# Side-chain replacements in a minibinder against a t-SNARE coiled-coil homology protein

The target was a t-SNARE coiled-coil homology domain-containing protein from unclassified Deltaproteobacteria.

Target sequence: MSDARNLIGQTKKEIDALKLREKSDRTDVILTDIAKKTTTITNNLQDTAENLRIASENMQRLSDSLNRDPSQLIFSKPAPPRKPME

Starting binder: SPEEMIDLINKALDILDKMEESSGLSSSALRELRRMKSLLYKARSAVESILSSSDDDEDDLEEAAEEADNASKDLLEALKAFIKAIAEDSS

The two are predicted to dock like this:
């Protein structure tokens, strides 16, 4: 009599623990997915900002060159700061 | 920051508008300039979407950030083609 009641009680406890573990596992998957998406968003925005900065700087230099002497259009590696105006 | 990106985009658009108005660009150079403007509008739209998005929809934020990144990469390629077109016009 006491063995059967004890077994039923243990079985119920083990089933409840499994249900709790499954809920915790789904929460971890959701949080991991959010963290991955946040990292991807951040990296893409940082790359976007860098590319926009490079493009804007080169467009400004190109515009300045075209206004002075279109025949001397010279591009090099990442543009240095503009020369001091004298 | 997304606000700084919008400022950079608007500055770049202003530079391109001035080049289009005041320069005697060939048809091929104008085509690349207009492609750059189109890509800047795409990037601006994507960044503005990020600024207005709710934190509740990370899929939409991820899509917009990817669109902005792709447009910025295409912009650098269009700039390279524009420089090449101008160099050919000058030779």
């Amino acid at each position: 009599m006491s063995d059967a009641r004890n077994l039923i009680g243990q079985t119920k406890k083990e089933i409840d623990a499994l249900k709790l573990r499954e809920k915790s596992d789904r929460t971890d998957v959701i949080l991991t997915d959010i963290a991955k998406k946040t990292t991807t968003i951040t990296n893409n925005l940082q790359d976007t900002a860098e590319n926009l900065r490079i493009a804007s700087e080169n467009m400004q230099r190109l515009s300045d060159s075209l206004n002075r002497d279109p025949s001397q259009l010279i591009f090099s590696k990442p543009a240095p700061p503009r020369k001091p105006m004298e | 920051s997304p606000e700084e990106m919008i400022d950079l985009i608007n500055k770049a658009l202003d530079i391109l508008d001035k080049m289009e108005e005041s320069s005697g660009l060939s048809s091929s150079a104008l085509r690349e300039l207009r492609r750059m403007k189109s890509l800047l509008y795409k990037a601006r739209s994507a960044v503005e979407s990020i600024l207005s998005s709710s934190d509740d929809d990370e899929d939409d934020l991820e899509e917009a950030a990817e669109e902005a990144d792709n447009a910025s990469k295409d912009l650098l390629e269009a700039l390279k083609a524009f420089i090449k077109a101008i160099a050919e016009d000058s030779s």

All structures and effects on binding described here were computed by prediction, and none was measured in a laboratory.

## A12S, A65Q and L76R

A12S, A65Q and L76R probably impaired binding greatly relative to the starting binder, the first reference. No reliable complex emerged. Binder A12 had grazed target M59, A65 had packed against target I41 and L45, and L76 against target N51, I54 and A55. Polar replacements may have suited these largely nonpolar patches poorly.

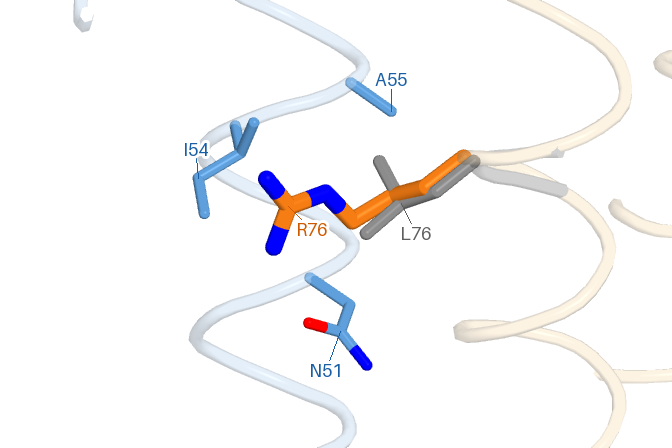
L76R overlaid on the earlier pose, with the old side chain gray, the new one orange, and target N51, I54 and A55 blue. These views use one predicted model apiece and draw its polar contacts as dashes; some don't hold up in repeat predictions, and the text doesn't count them.

## L16F and K73E

The predicted outcome of L16F and K73E was a large loss of binding. Binder L16 had rested on target M59, and K73 had brushed target N51. A bulkier ring or reversed charge could have been responsible, but no dependable pose remained to inspect.

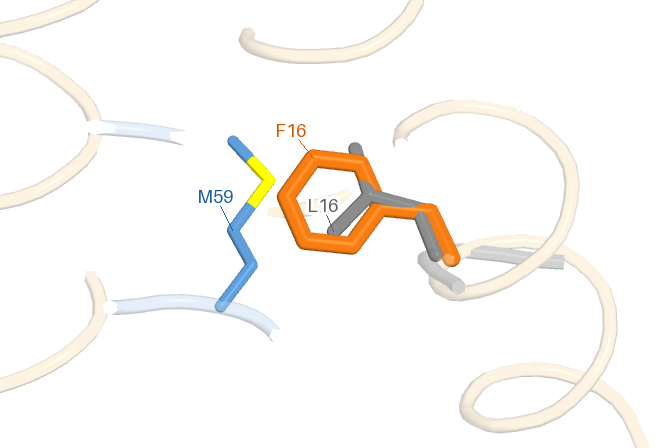
L16F overlaid on the earlier pose beside target M59.

## I9S, D59E and K73N

With I9S, D59E and K73N, the binder was predicted to bind about as strongly as the reference, in a different pose. Position 9 lost its packing on target L52 and position 59 its salt bridge to target K37, while N73 hydrogen-bonded to target N44. The rearrangement may have offset the losses; the reference stayed.

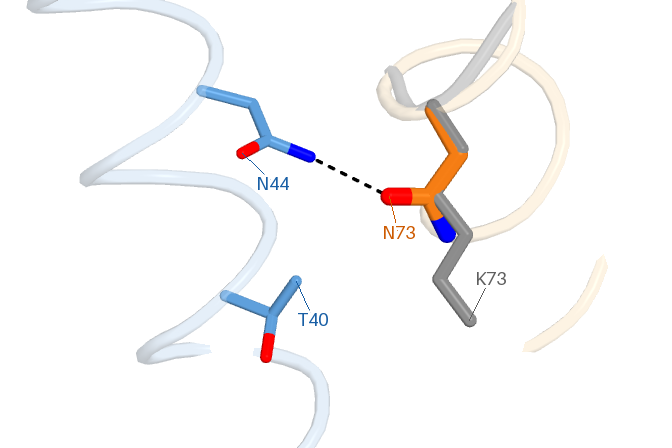
K73N near target T40 and N44, with the old binder overlaid on the new pose.

## I15K, E62Q and L79Q

The I15K, E62Q and L79Q design was expected to bind less tightly than the reference. Binder Q79 hydrogen-bonded to target N58 and the A55 backbone, and Q62 added target T40. However, K15 kept target Q60 but lost M59, suggesting that new polar contacts did not repay lost hydrophobic packing.

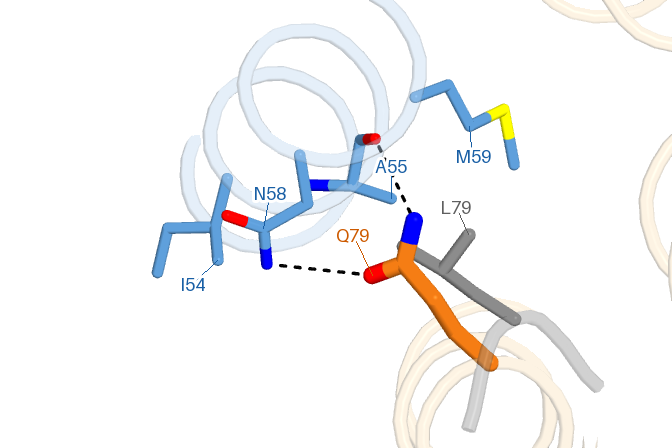
L79Q among target I54, A55, N58 and M59.

## M5K and L79I

M5K and L79I probably weakened binding severely, leaving no trustworthy pose. Binder M5 had lain across target L45, T48, A49 and L52, where burying a lysine's charge would likely be costly. L79I, opposite target A55, could also have contributed.

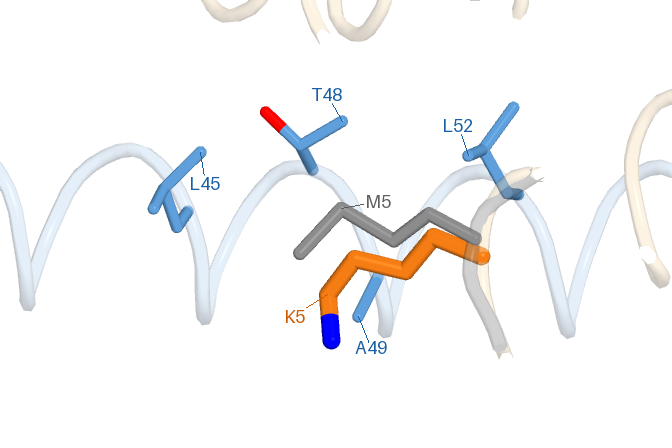
M5K overlaid on the earlier pose against target L45, T48, A49 and L52.

## A12R, M19I and D69Y

The computed result of A12R, M19I and D69Y was a large loss of binding. The binder could not be placed reliably. Crowding was plausible, since arginine replaced a small alanine beside target M59, and tyrosine an aspartate beside target N44, D47 and T48. The part played by M19I, facing target L62 and S63, was unclear.

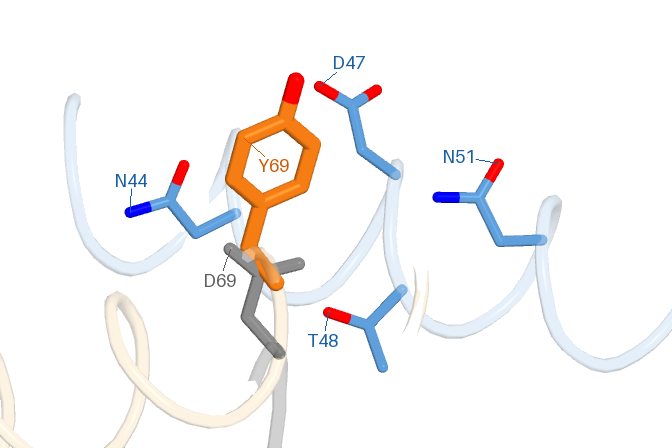
D69Y beside target N44, D47, T48 and N51.

## E58N, A68P and D69N

With E58N, A68P and D69N, modelled binding was far weaker than the reference's. The contacts explained little: N58 and P68 still only skimmed the target, N69 removed a like-charge pairing with target D47, and binder I50 lost target L45. Proline, which lacks a backbone hydrogen-bond donor, may have destabilized the binder's third helix.

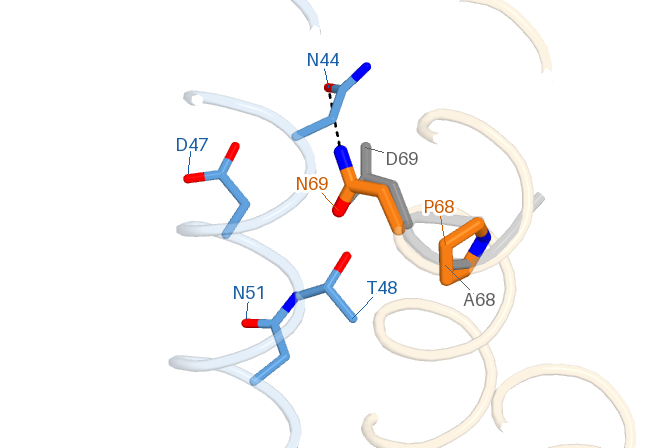
D69N and A68P near target N44, D47 and T48, with the old binder overlaid on the new pose.

## A12Q, M19I and S23Q

The A12Q, M19I and S23Q design was predicted to bind more tightly and became the reference. In the first helix, Q12 reached further than alanine, hydrogen-bonding to the target's L52 backbone and packing against A55, S56 and M59. Loop residue Q23 gained target L66, while I19 kept target S63 but lost L62. The glutamines plausibly supplied the gain, though neither was tested alone.

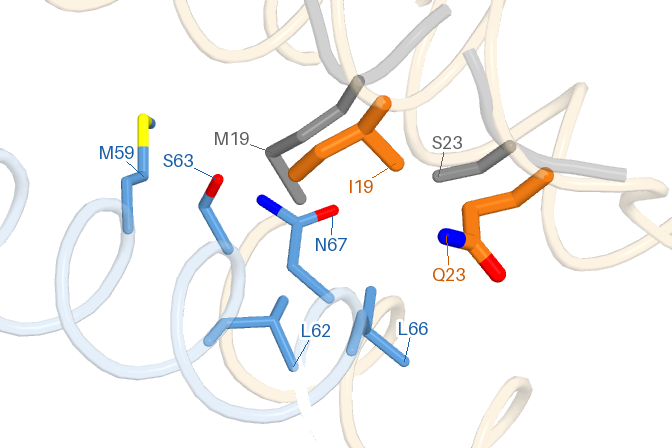
M19I and S23Q along target M59, L62, S63, L66 and N67.

## I50A and L61Q

I50A and L61Q probably made no difference to binding and were not kept. Alanine in the binder's second helix still met target L45, and Q61 grazed target I41 as leucine had. Neither position seemed to need a large hydrophobic side chain.

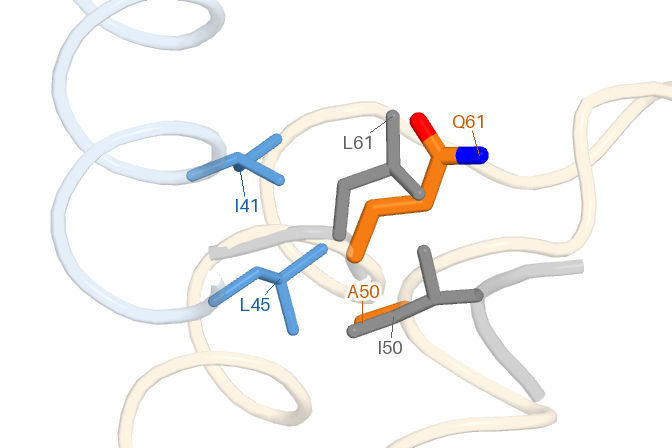
I50A and L61Q near target I41 and L45, with the old binder overlaid on the new pose.

## I15A, D59Y and E62D

The predicted outcome of I15A, D59Y and E62D was a steep loss of binding. Binder A15 no longer reached target M59 or Q60, Y59 forfeited the salt bridge to target K37, and the shorter D62 kept only target I41. Losing packing and charge pairing together likely explained the drop.

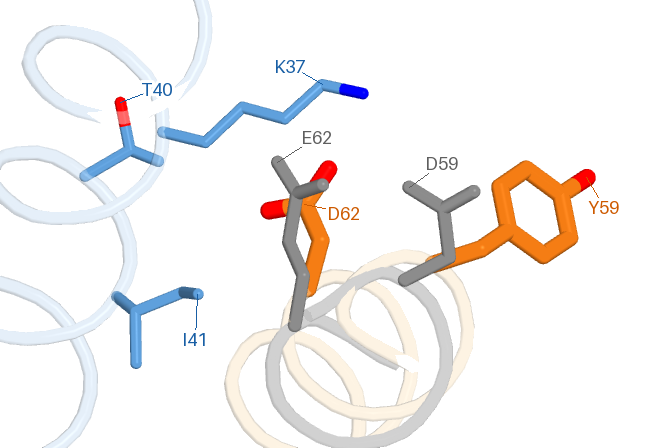
E62D and D59Y opposite target K37, T40 and I41.

## E58I and D69K

With E58I and D69K, the binder was predicted to bind more strongly, and both replacements entered the reference. Binder I58 packed against target I34, K37 and I41, which glutamate had only brushed. K69 turned a like-charge pairing with target D47 into a salt bridge and kept the backbone hydrogen bond to T48. Either the packing or the charge match could have helped.

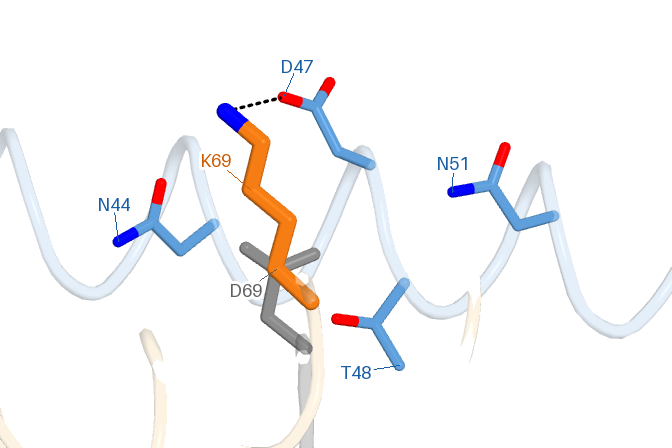
D69K beside target N44, D47, T48 and N51.

## P2V, L61V and I86L

The P2V, L61V and I86L design was expected to bind about as tightly as the reference and was set aside. Binder V2 grazed target L45 and V61 settled against I41, while L86 exchanged target L66 and L73 for L62. These hydrophobic contacts appeared roughly equivalent overall.

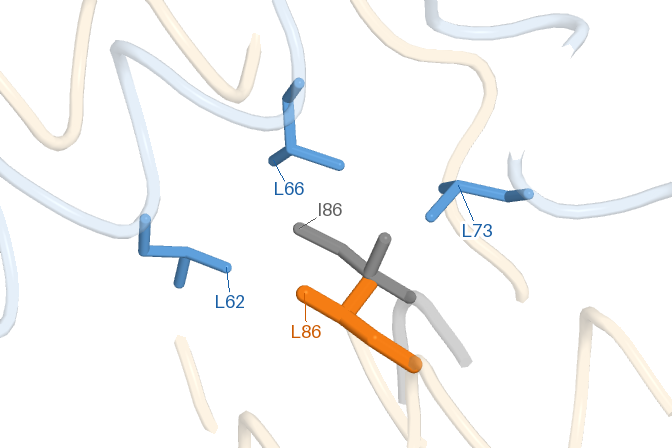
I86L among target L62, L66 and L73.

## E62K and I86L

E62K and I86L probably left binding unchanged, so the reference stood. Binder K62 traded target K37 for T40 while keeping I41, and L86 again moved to target L62. A negative charge at position 62 seemed dispensable.

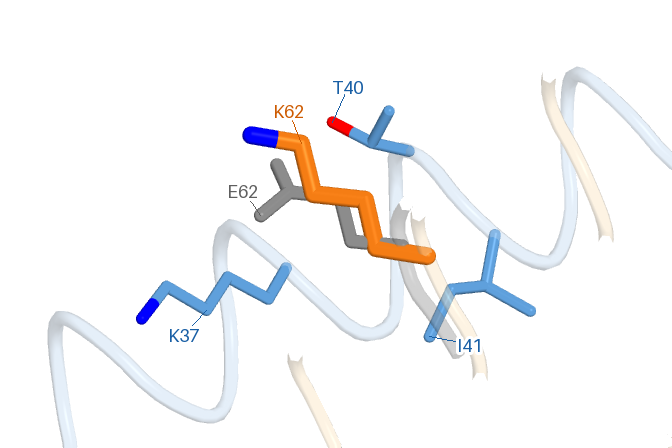
E62K beside target K37, T40 and I41.

## A64D and S90A

The computed outcome of A64D and S90A was no real change in binding, and neither was kept. Both third-helix positions lacked steady target contact before and after, which likely explained their tolerance.

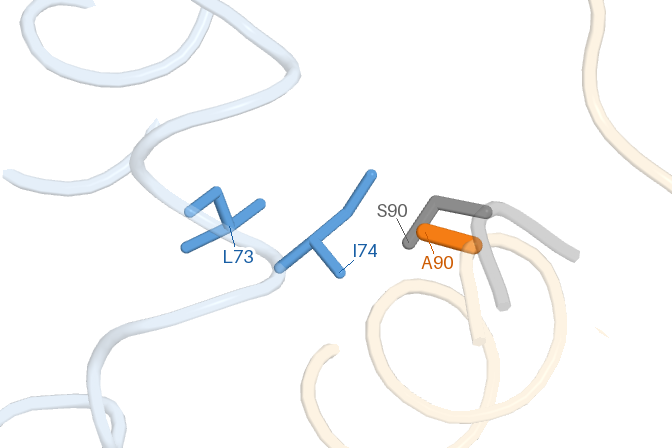
S90A near target L73 and I74.

## D17N and L61V

With D17N and L61V, predicted binding roughly matched the reference, which was retained. Binder position 17 stayed off the interface. V61 gained packing on target I41 while binder I15 lost target Q60, apparently an even exchange.

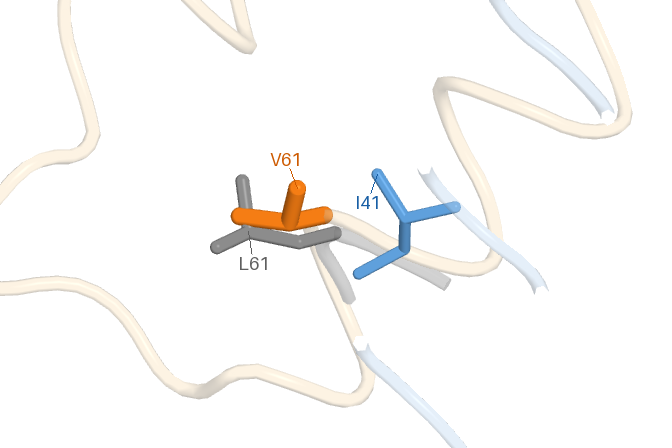
L61V beside target I41.

## Q12R and E62L

The Q12R and E62L design was predicted to bind far less tightly than the reference. Binder R12 hydrogen-bonded to target S56 but lost A55 and the L52 backbone. Binder I15 also lost target M59 and Q60, and Q23 lost L66, suggesting that arginine displaced the first helix. L62 of the binder, which swapped target K37 for T40, may have shared responsibility.

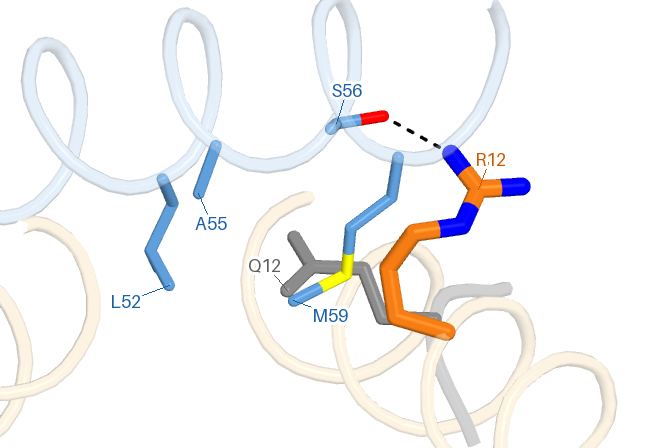
Q12R against target L52, A55, S56 and M59.

## L8V, I9V and I86L

L8V, I9V and I86L probably had no real effect on binding and were not carried forward. Both binder valines still reached target L52, so smaller hydrophobic residues apparently sufficed. L86 again shifted to target L62.

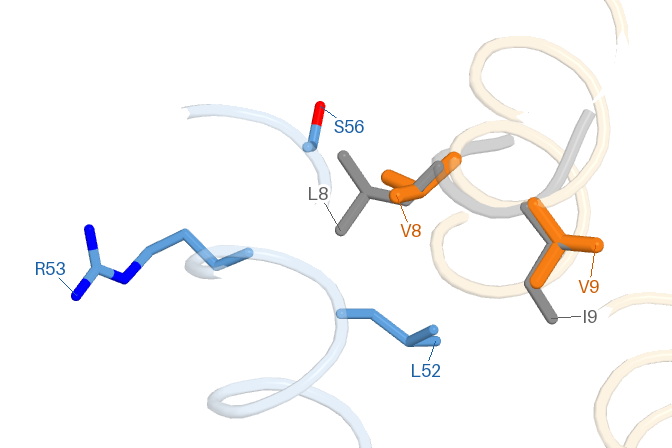
L8V and I9V near target L52, R53 and S56.

## L61V, I86L and S90A

The modelled outcome of L61V, I86L and S90A was essentially unchanged binding, and the reference remained. Binder V61 met target I41, L86 moved to target L62, and A90 picked up target L73. Rearranging these contacts again seemed to offer little.

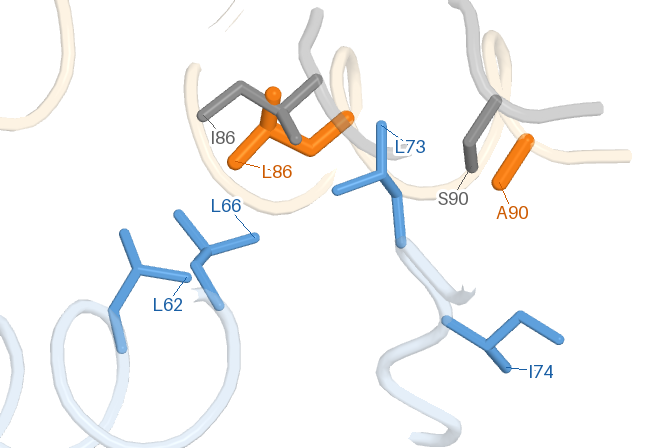
I86L and S90A among target L62, L66, L73 and I74.

## The final design and what the target wants

The best design carried A12Q, M19I, S23Q, E58I and D69K. It was predicted to bind far better than the start, with a confidently modelled interface.

Final binder: SPEEMIDLINKQLDILDKIEESQGLSSSALRELRRMKSLLYKARSAVESILSSSDDDIDDLEEAAEEAKNASKDLLEALKAFIKAIAEDSS

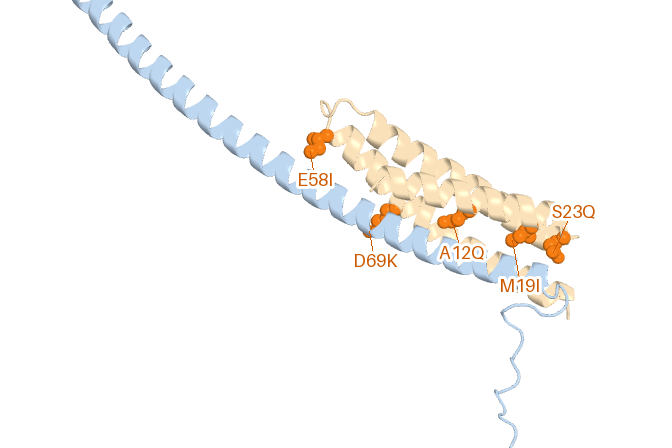
The final complex, with the target pale blue, the binder pale orange, and side chains that differ from the start as orange spheres.

The predictions favored a long hydrophobic face, built mainly from the binder's first and third helices. M5, I15 and L16 covered the target from L45 to Q60, while I58, A65, L75, L76, L79, F82 and I86 followed it from I34 to L73. In the final model, binder I19 also met target L62, S63 and L66.

Polar residues were favored where they had suitable partners: glutamine at 12 for the target's L52 backbone, glutamine at 23 against target L66, lysine at 69 for target D47, and the original D59 and S72 for target K37 and N51. Binder positions 8, 9 and 50 tolerated smaller nonpolar residues, and 61 and 86 accepted conservative replacements.

The predictions disfavored designs with arginine at 12, proline within the third helix, alanine at 15, or polar and charged residues at hydrophobic positions 5, 15, 65, 76 and 79. Because replacements always came in groups, each of these preferences remained an inference.